# Editing a minibinder against adenosylcobinamide kinase

The target was adenosylcobinamide kinase from Clostridia, and the sequence used may represent just one domain of it.

Target sequence: MIVLVTGGSGCGKSTWAEKLIQTLPEEQRVYIATMQVYDRESELRVERHRKQRADKGFRTVECEKDLAAAPIEDGSTVLLEDLVNMTANEMFDGGDPEQIVPSLRELAARCRNLVMVTNDLFSDGVDYSPSVKEYLHCLAEVNRQAAEMADCVVEVVYSIPVPVKGELPCV

The site on the target combined loop residues, including S9, M35, Q36, Y38 and D93, with a largely hydrophobic helical surface around V84, A88, F92, V132, Y135 and L136.

The starting binder had 64 residues: MTEKEKEGKRYVEHMVKKRFGVKPEEVDVDVKVTEEGVSVKITSAKIPPDQIELLEFSLSYQLN

Its first helix lay against the target's Q36, Y38, E41, F92 and D93, while its second covered much of the hydrophobic surface. Every structure and binding effect described here was computed rather than measured. Each round edited the best design so far, called the reference, and was compared with it.

## Round 1: M15->I

The binder's M15, in the first helix, rested against the target's Q36. Changing it to isoleucine was predicted to boost binding, and the edit was carried forward. I15 only grazed the target's Q36 and D93, so its direct contacts did not explain the gain.

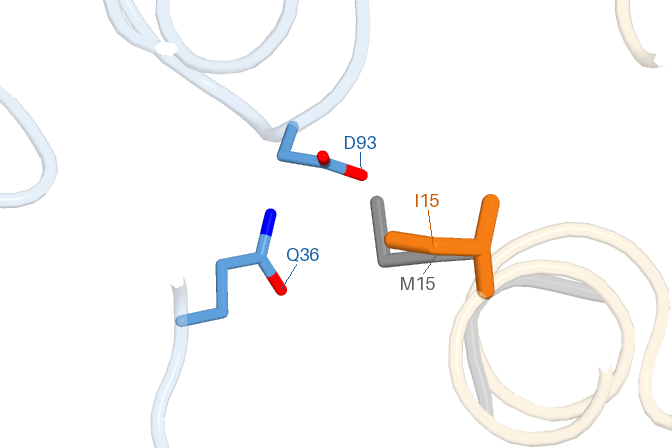
M15->I beside the target's Q36 and D93, with the old side chain in gray, the new one in orange and target residues in blue. These views use one predicted model apiece and draw its polar contacts as dashes; a bond that most other predictions lack is treated as absent in the text.

## Round 2: F57->Y

In the binder's second helix, F57 nestled among the target's Y128, V132, Y135 and L136. Tyrosine left predicted binding about the same, so the reference stood. Y57 touched the same four residues, although the binder's E53 lost its hydrogen bond to the backbone of the target's S129. The ring probably did the work, with the hydroxyl adding no net benefit.

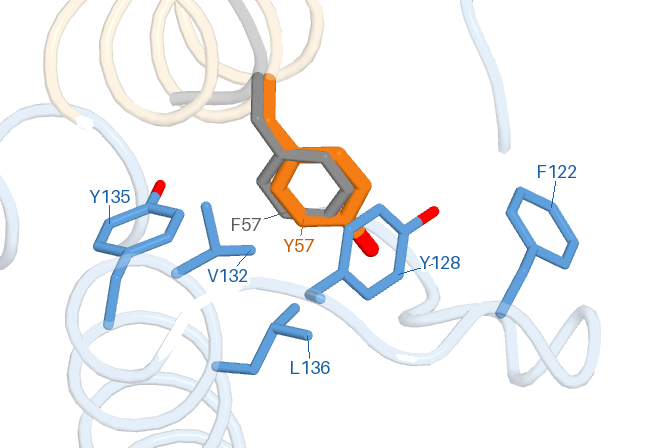
F57->Y among the target's F122, Y128, V132, Y135 and L136.

## Round 3: H14->N

H14, in the binder's first helix, hydrogen-bonded to the target's Q36 and leaned on Y38. Asparagine was predicted to diminish binding sharply and was discarded.

N14 still touched Y38 but bonded to the target's D39 instead of Q36. The binder's Y11 also lost its packing and hydrogen bond with Q36, and its Y61 lost a backbone hydrogen bond to the target's N119. Histidine may therefore have helped position a wider network of contacts.

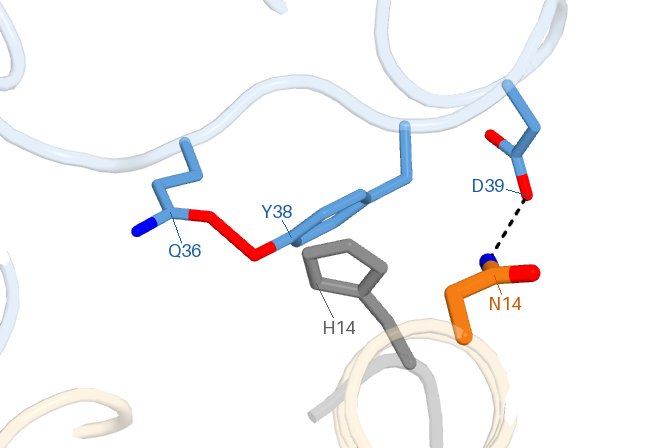
H14->N with the target's Q36, Y38 and D39.

## Round 4: Q62->S

Near the end of the second helix, the binder's Q62 hydrogen-bonded to the target's N85 and packed against N85 and A88. Predicted binding was essentially unchanged with serine, and glutamine stayed. S62 kept the hydrogen bond without the packing, while the binder's E53 lost its bond to the target's S129 backbone. Glutamine's extra packing appeared dispensable.

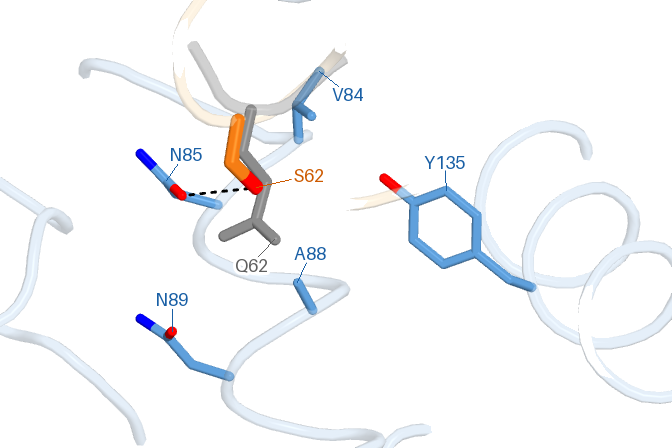
Q62->S near the target's V84, N85, A88, N89 and Y135.

## Round 5: F57->L and Q62->Y

Two second-helix residues changed together: F57, which touched the target's Y128, V132, Y135 and L136, and Q62, which met its N85 and A88. The pair was predicted to diminish binding greatly, and neither edit was kept.

L57 reached only Y128 and L136. Y62 lay against the target's M35, D82 and N85 and hydrogen-bonded to the M35 backbone. Contacts shifted elsewhere too, including a new salt bridge from the binder's E7 to the target's R48. Poorer coverage by leucine, the bulk of tyrosine, or both could have been responsible, since neither edit was tested alone.

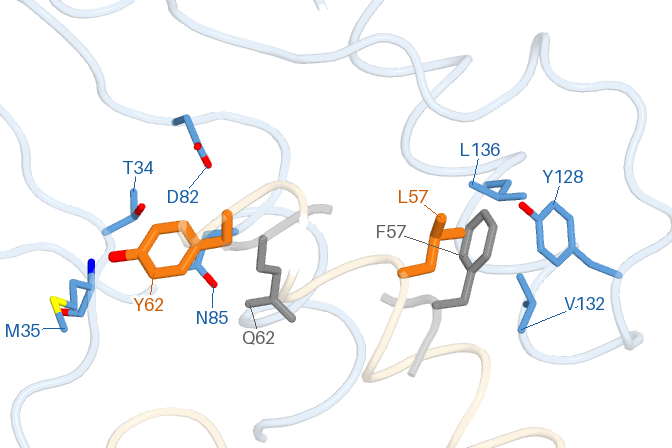
F57->L and Q62->Y with target residues including M35, D82, N85, Y128, V132 and L136.

## Round 6: F20->Q and Y61->L

The binder's F20, in the first helix, had no stable contact with the target. Its Y61, in the second, touched the target's L121 and made a backbone hydrogen bond to N119. Together the edits were predicted to boost binding, and both entered the reference.

Q20 likewise made no lasting contact, while L61 settled against the target's V84 and N119. Leucine may have fitted this partly hydrophobic spot better, but the gain could not be assigned to either edit.

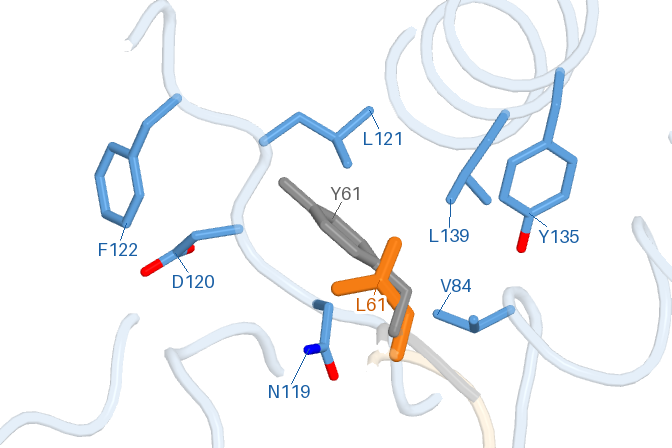
Y61->L with target residues including V84, N119, L121, Y135 and L139.

## Round 7: E36->K

E36, in a binder loop, only brushed the target's S9. Reversing its charge made no appreciable difference to predicted binding, and the edit was dropped. K36 had no consistent partner on the target, which suggested that charge mattered little here.

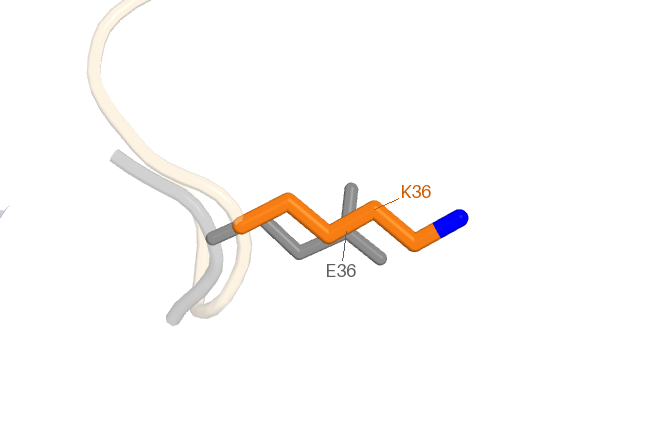
E36->K, with no target residue close enough to be drawn.

## Round 8: L61->I

The binder's L61 sat against the target's V84 and N119. Its isomer isoleucine was predicted to diminish binding, so leucine remained. I61 kept V84 but lost N119. Isoleucine branches closer to the backbone, so the likely explanation was that this second-helix position depended on shape as well as hydrophobicity.

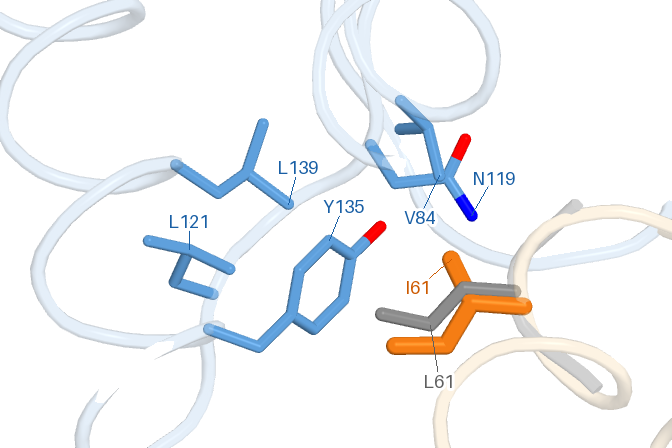
L61->I among the target's V84, N119, L121, Y135 and L139.

## Round 9: L54->P

L54, in the binder's second helix, contacted the target's F92, S131 and V132. Proline was predicted to diminish binding severely and was not retained. The complex could not be modelled reliably, leaving no new contacts to interpret. Proline lacks a backbone NH and much of leucine's reach, so it plausibly disturbed both the helix and its packing.

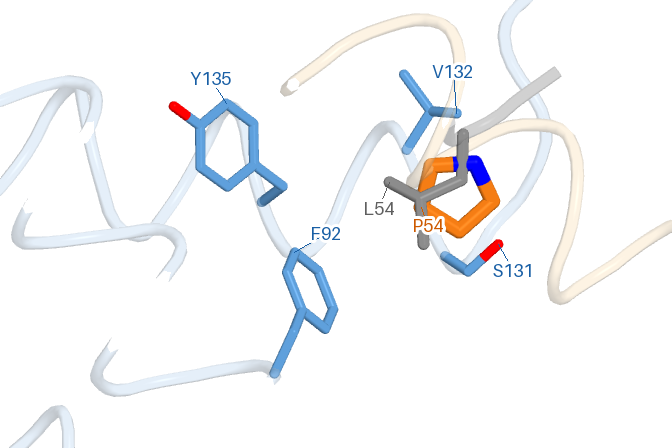
L54->P with the target's F92, S131, V132 and Y135.

## Round 10: H14->S

Serine replaced the binder's H14, which bonded to the target's Q36 and rested on Y38. This was predicted to diminish binding, and the reference kept histidine.

S14 retained the Y38 contact but not the bond to Q36. The binder's Y11 also lost its hydrogen bond to the Q36 backbone, although I15 gained packing against that residue. As with asparagine, touching Y38 seemed insufficient without the bonds to Q36.

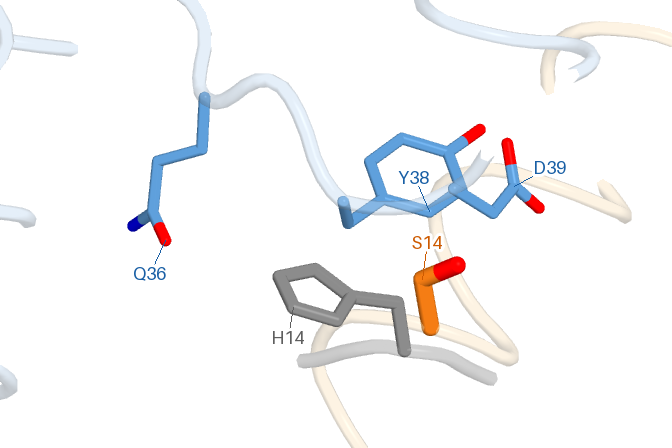
H14->S beside the target's Q36, Y38 and D39.

## Round 11: R19->Y

From the first helix, the binder's R19 lay on the target's F92 and formed a salt bridge with D93. With tyrosine there, predicted binding was greatly diminished, so arginine stayed. Y19 touched both residues but could not supply the charge pair. The binder's K18 gained a salt bridge to D93, apparently an inadequate substitute for arginine's combination of reach, packing and charge.

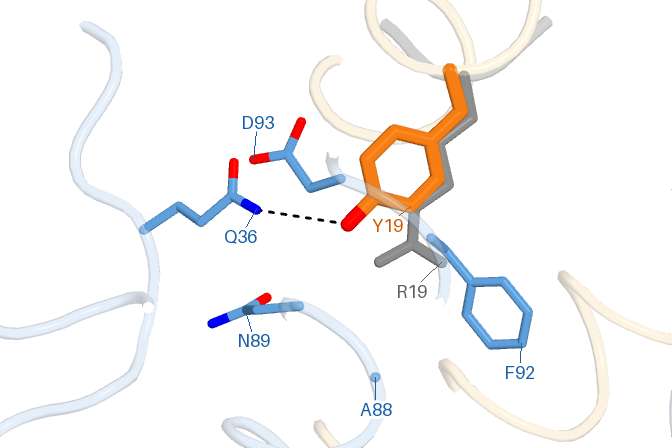
R19->Y near the target's Q36, A88, N89, F92 and D93.

## Round 12: E35->N

The binder's loop residue E35 made only glancing contact with the target's S9. Asparagine was predicted neither to boost nor to diminish binding noticeably, and the reference was unchanged. N35 stayed just as peripheral, probably leaving little to gain or lose.

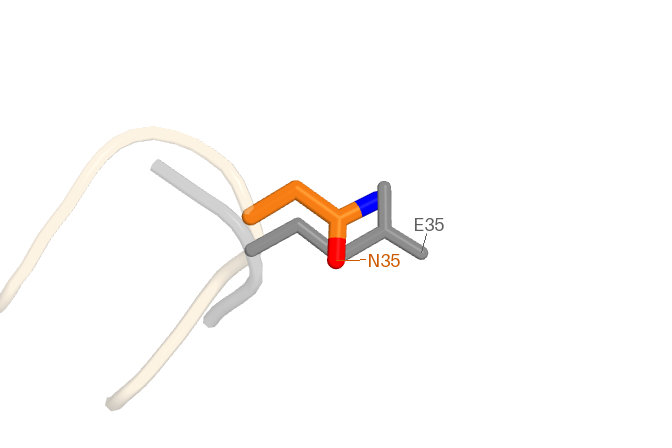
E35->N, with no target residue near enough to show.

## Round 13: D50->E

D50, early in the binder's second helix, skimmed the target's S129 and S131. Predicted binding held about level with glutamate, which was not adopted. The longer E50 packed against both residues and hydrogen-bonded to the backbone and side chain of S131. The cost of desolvating and ordering a flexible, charged side chain may have offset those bonds.

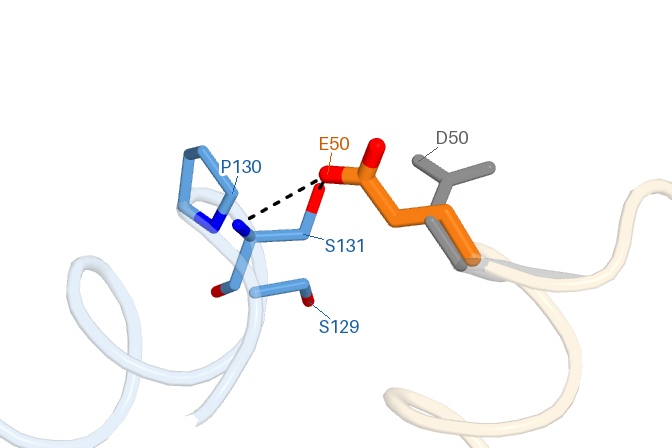
D50->E beside the target's S129, P130 and S131.

## Round 14: K23->D

K23 lay in a binder loop with no persistent target contact. Aspartate was predicted to boost binding and joined the reference. D23 did not engage the target either, so contacts offered no explanation. An effect on loop conformation or overall charge was possible.

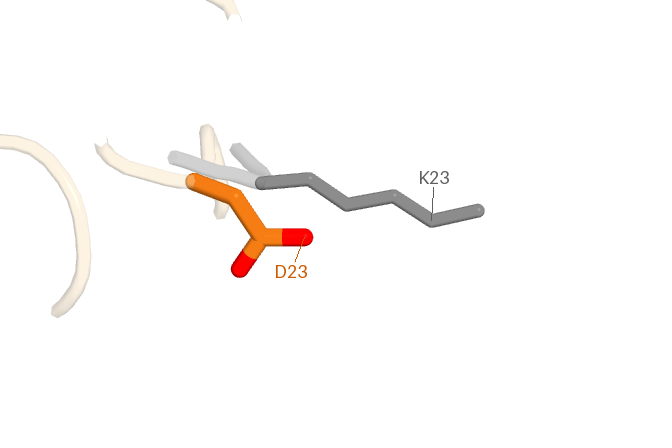
K23->D, with no target residue within drawing range.

## Round 15: L63->I

At the end of the second helix, the binder's L63 lightly touched the target's M35. Isoleucine gave much the same predicted binding, and leucine stayed. I63 grazed the target's S9, which also gained contacts with the binder's V38 and S60, while the binder's Q62 lost contact with the target's A88. These shifts seemed to bring no net advantage.

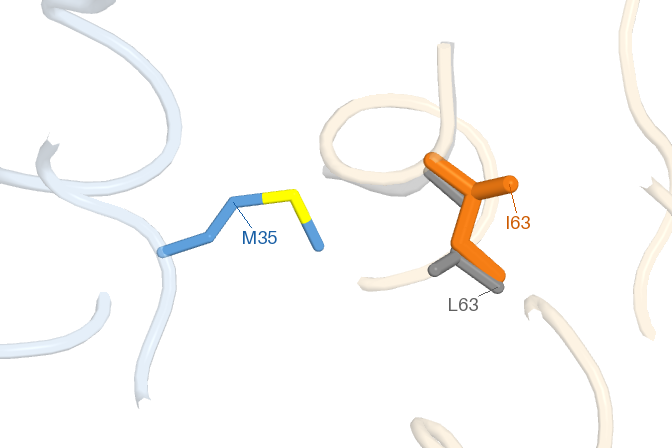
L63->I near the target's M35.

## Round 16: S58->F

The binder's small S58, midway along the second helix, sat against the target's Y135. Phenylalanine was predicted to diminish binding drastically and was rejected.

F58 touched the target's A88 as well as Y135, but the binder's Q62 lost A88, and its Y11 lost both packing and a hydrogen bond with the target's Q36. The ring may have been too large for the space, shifting both helices on the target.

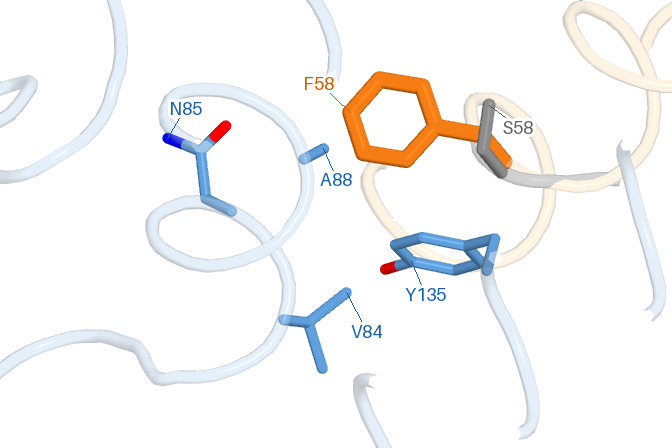
S58->F among the target's V84, N85, A88 and Y135.

## The final design: M15->I, F20->Q, K23->D and Y61->L

The best design was the reference established in round 14: MTEKEKEGKRYVEHIVKKRQGVDPEEVDVDVKVTEEGVSVKITSAKIPPDQIELLEFSLSLQLN

Its four edits together were predicted to boost binding greatly over the start, and its interface was modelled with confidence. That model also showed a salt bridge from the binder's E7 to the target's R45. None of the edited residues was among its steady contacts, although L61 had touched the target in earlier comparisons.

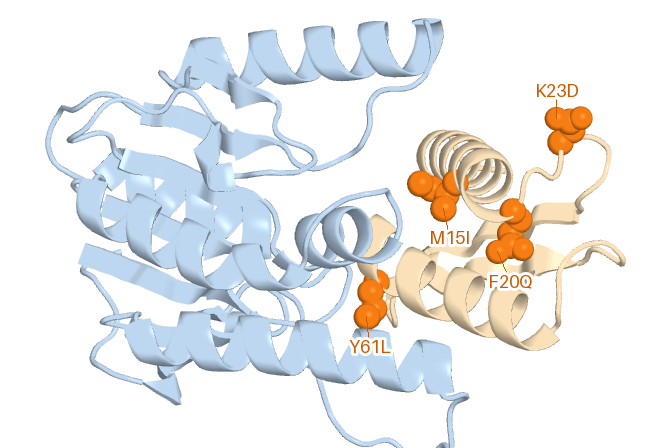
The final complex, with the target in pale blue, the binder in pale orange and side chains that differ from the start as orange spheres.

## What this target wanted from a binder

On the binder's first helix, the predictions favored histidine at 14, bonding to the target's Q36, and arginine at 19, spanning its F92 and D93. The binder's Y11 and K18 also engaged Q36, while E7 and R10 supplied salt bridges, but these four were never edited.

On the second helix, the predictions favored leucine over isoleucine at 61 and a small residue at 58. Either phenylalanine or tyrosine at 57 covered the target's patch around V132 and Y135, alongside the binder's L54. Glutamine or serine at 62 could bond to the target's N85. The binder's E53 and N64, both untested, added hydrogen bonds to the target's S129 and S9, respectively. Away from the main contacts, isoleucine at 15 and aspartate at 23 were preferred.

The changes to avoid in the binder were shorter polar residues at 14, tyrosine in place of the charge at 19, proline at 54, a bulky ring at 58, and F57->L combined with Q62->Y. Extra contacts alone did not reliably boost predicted binding, especially when they came at the expense of those around the target's Q36.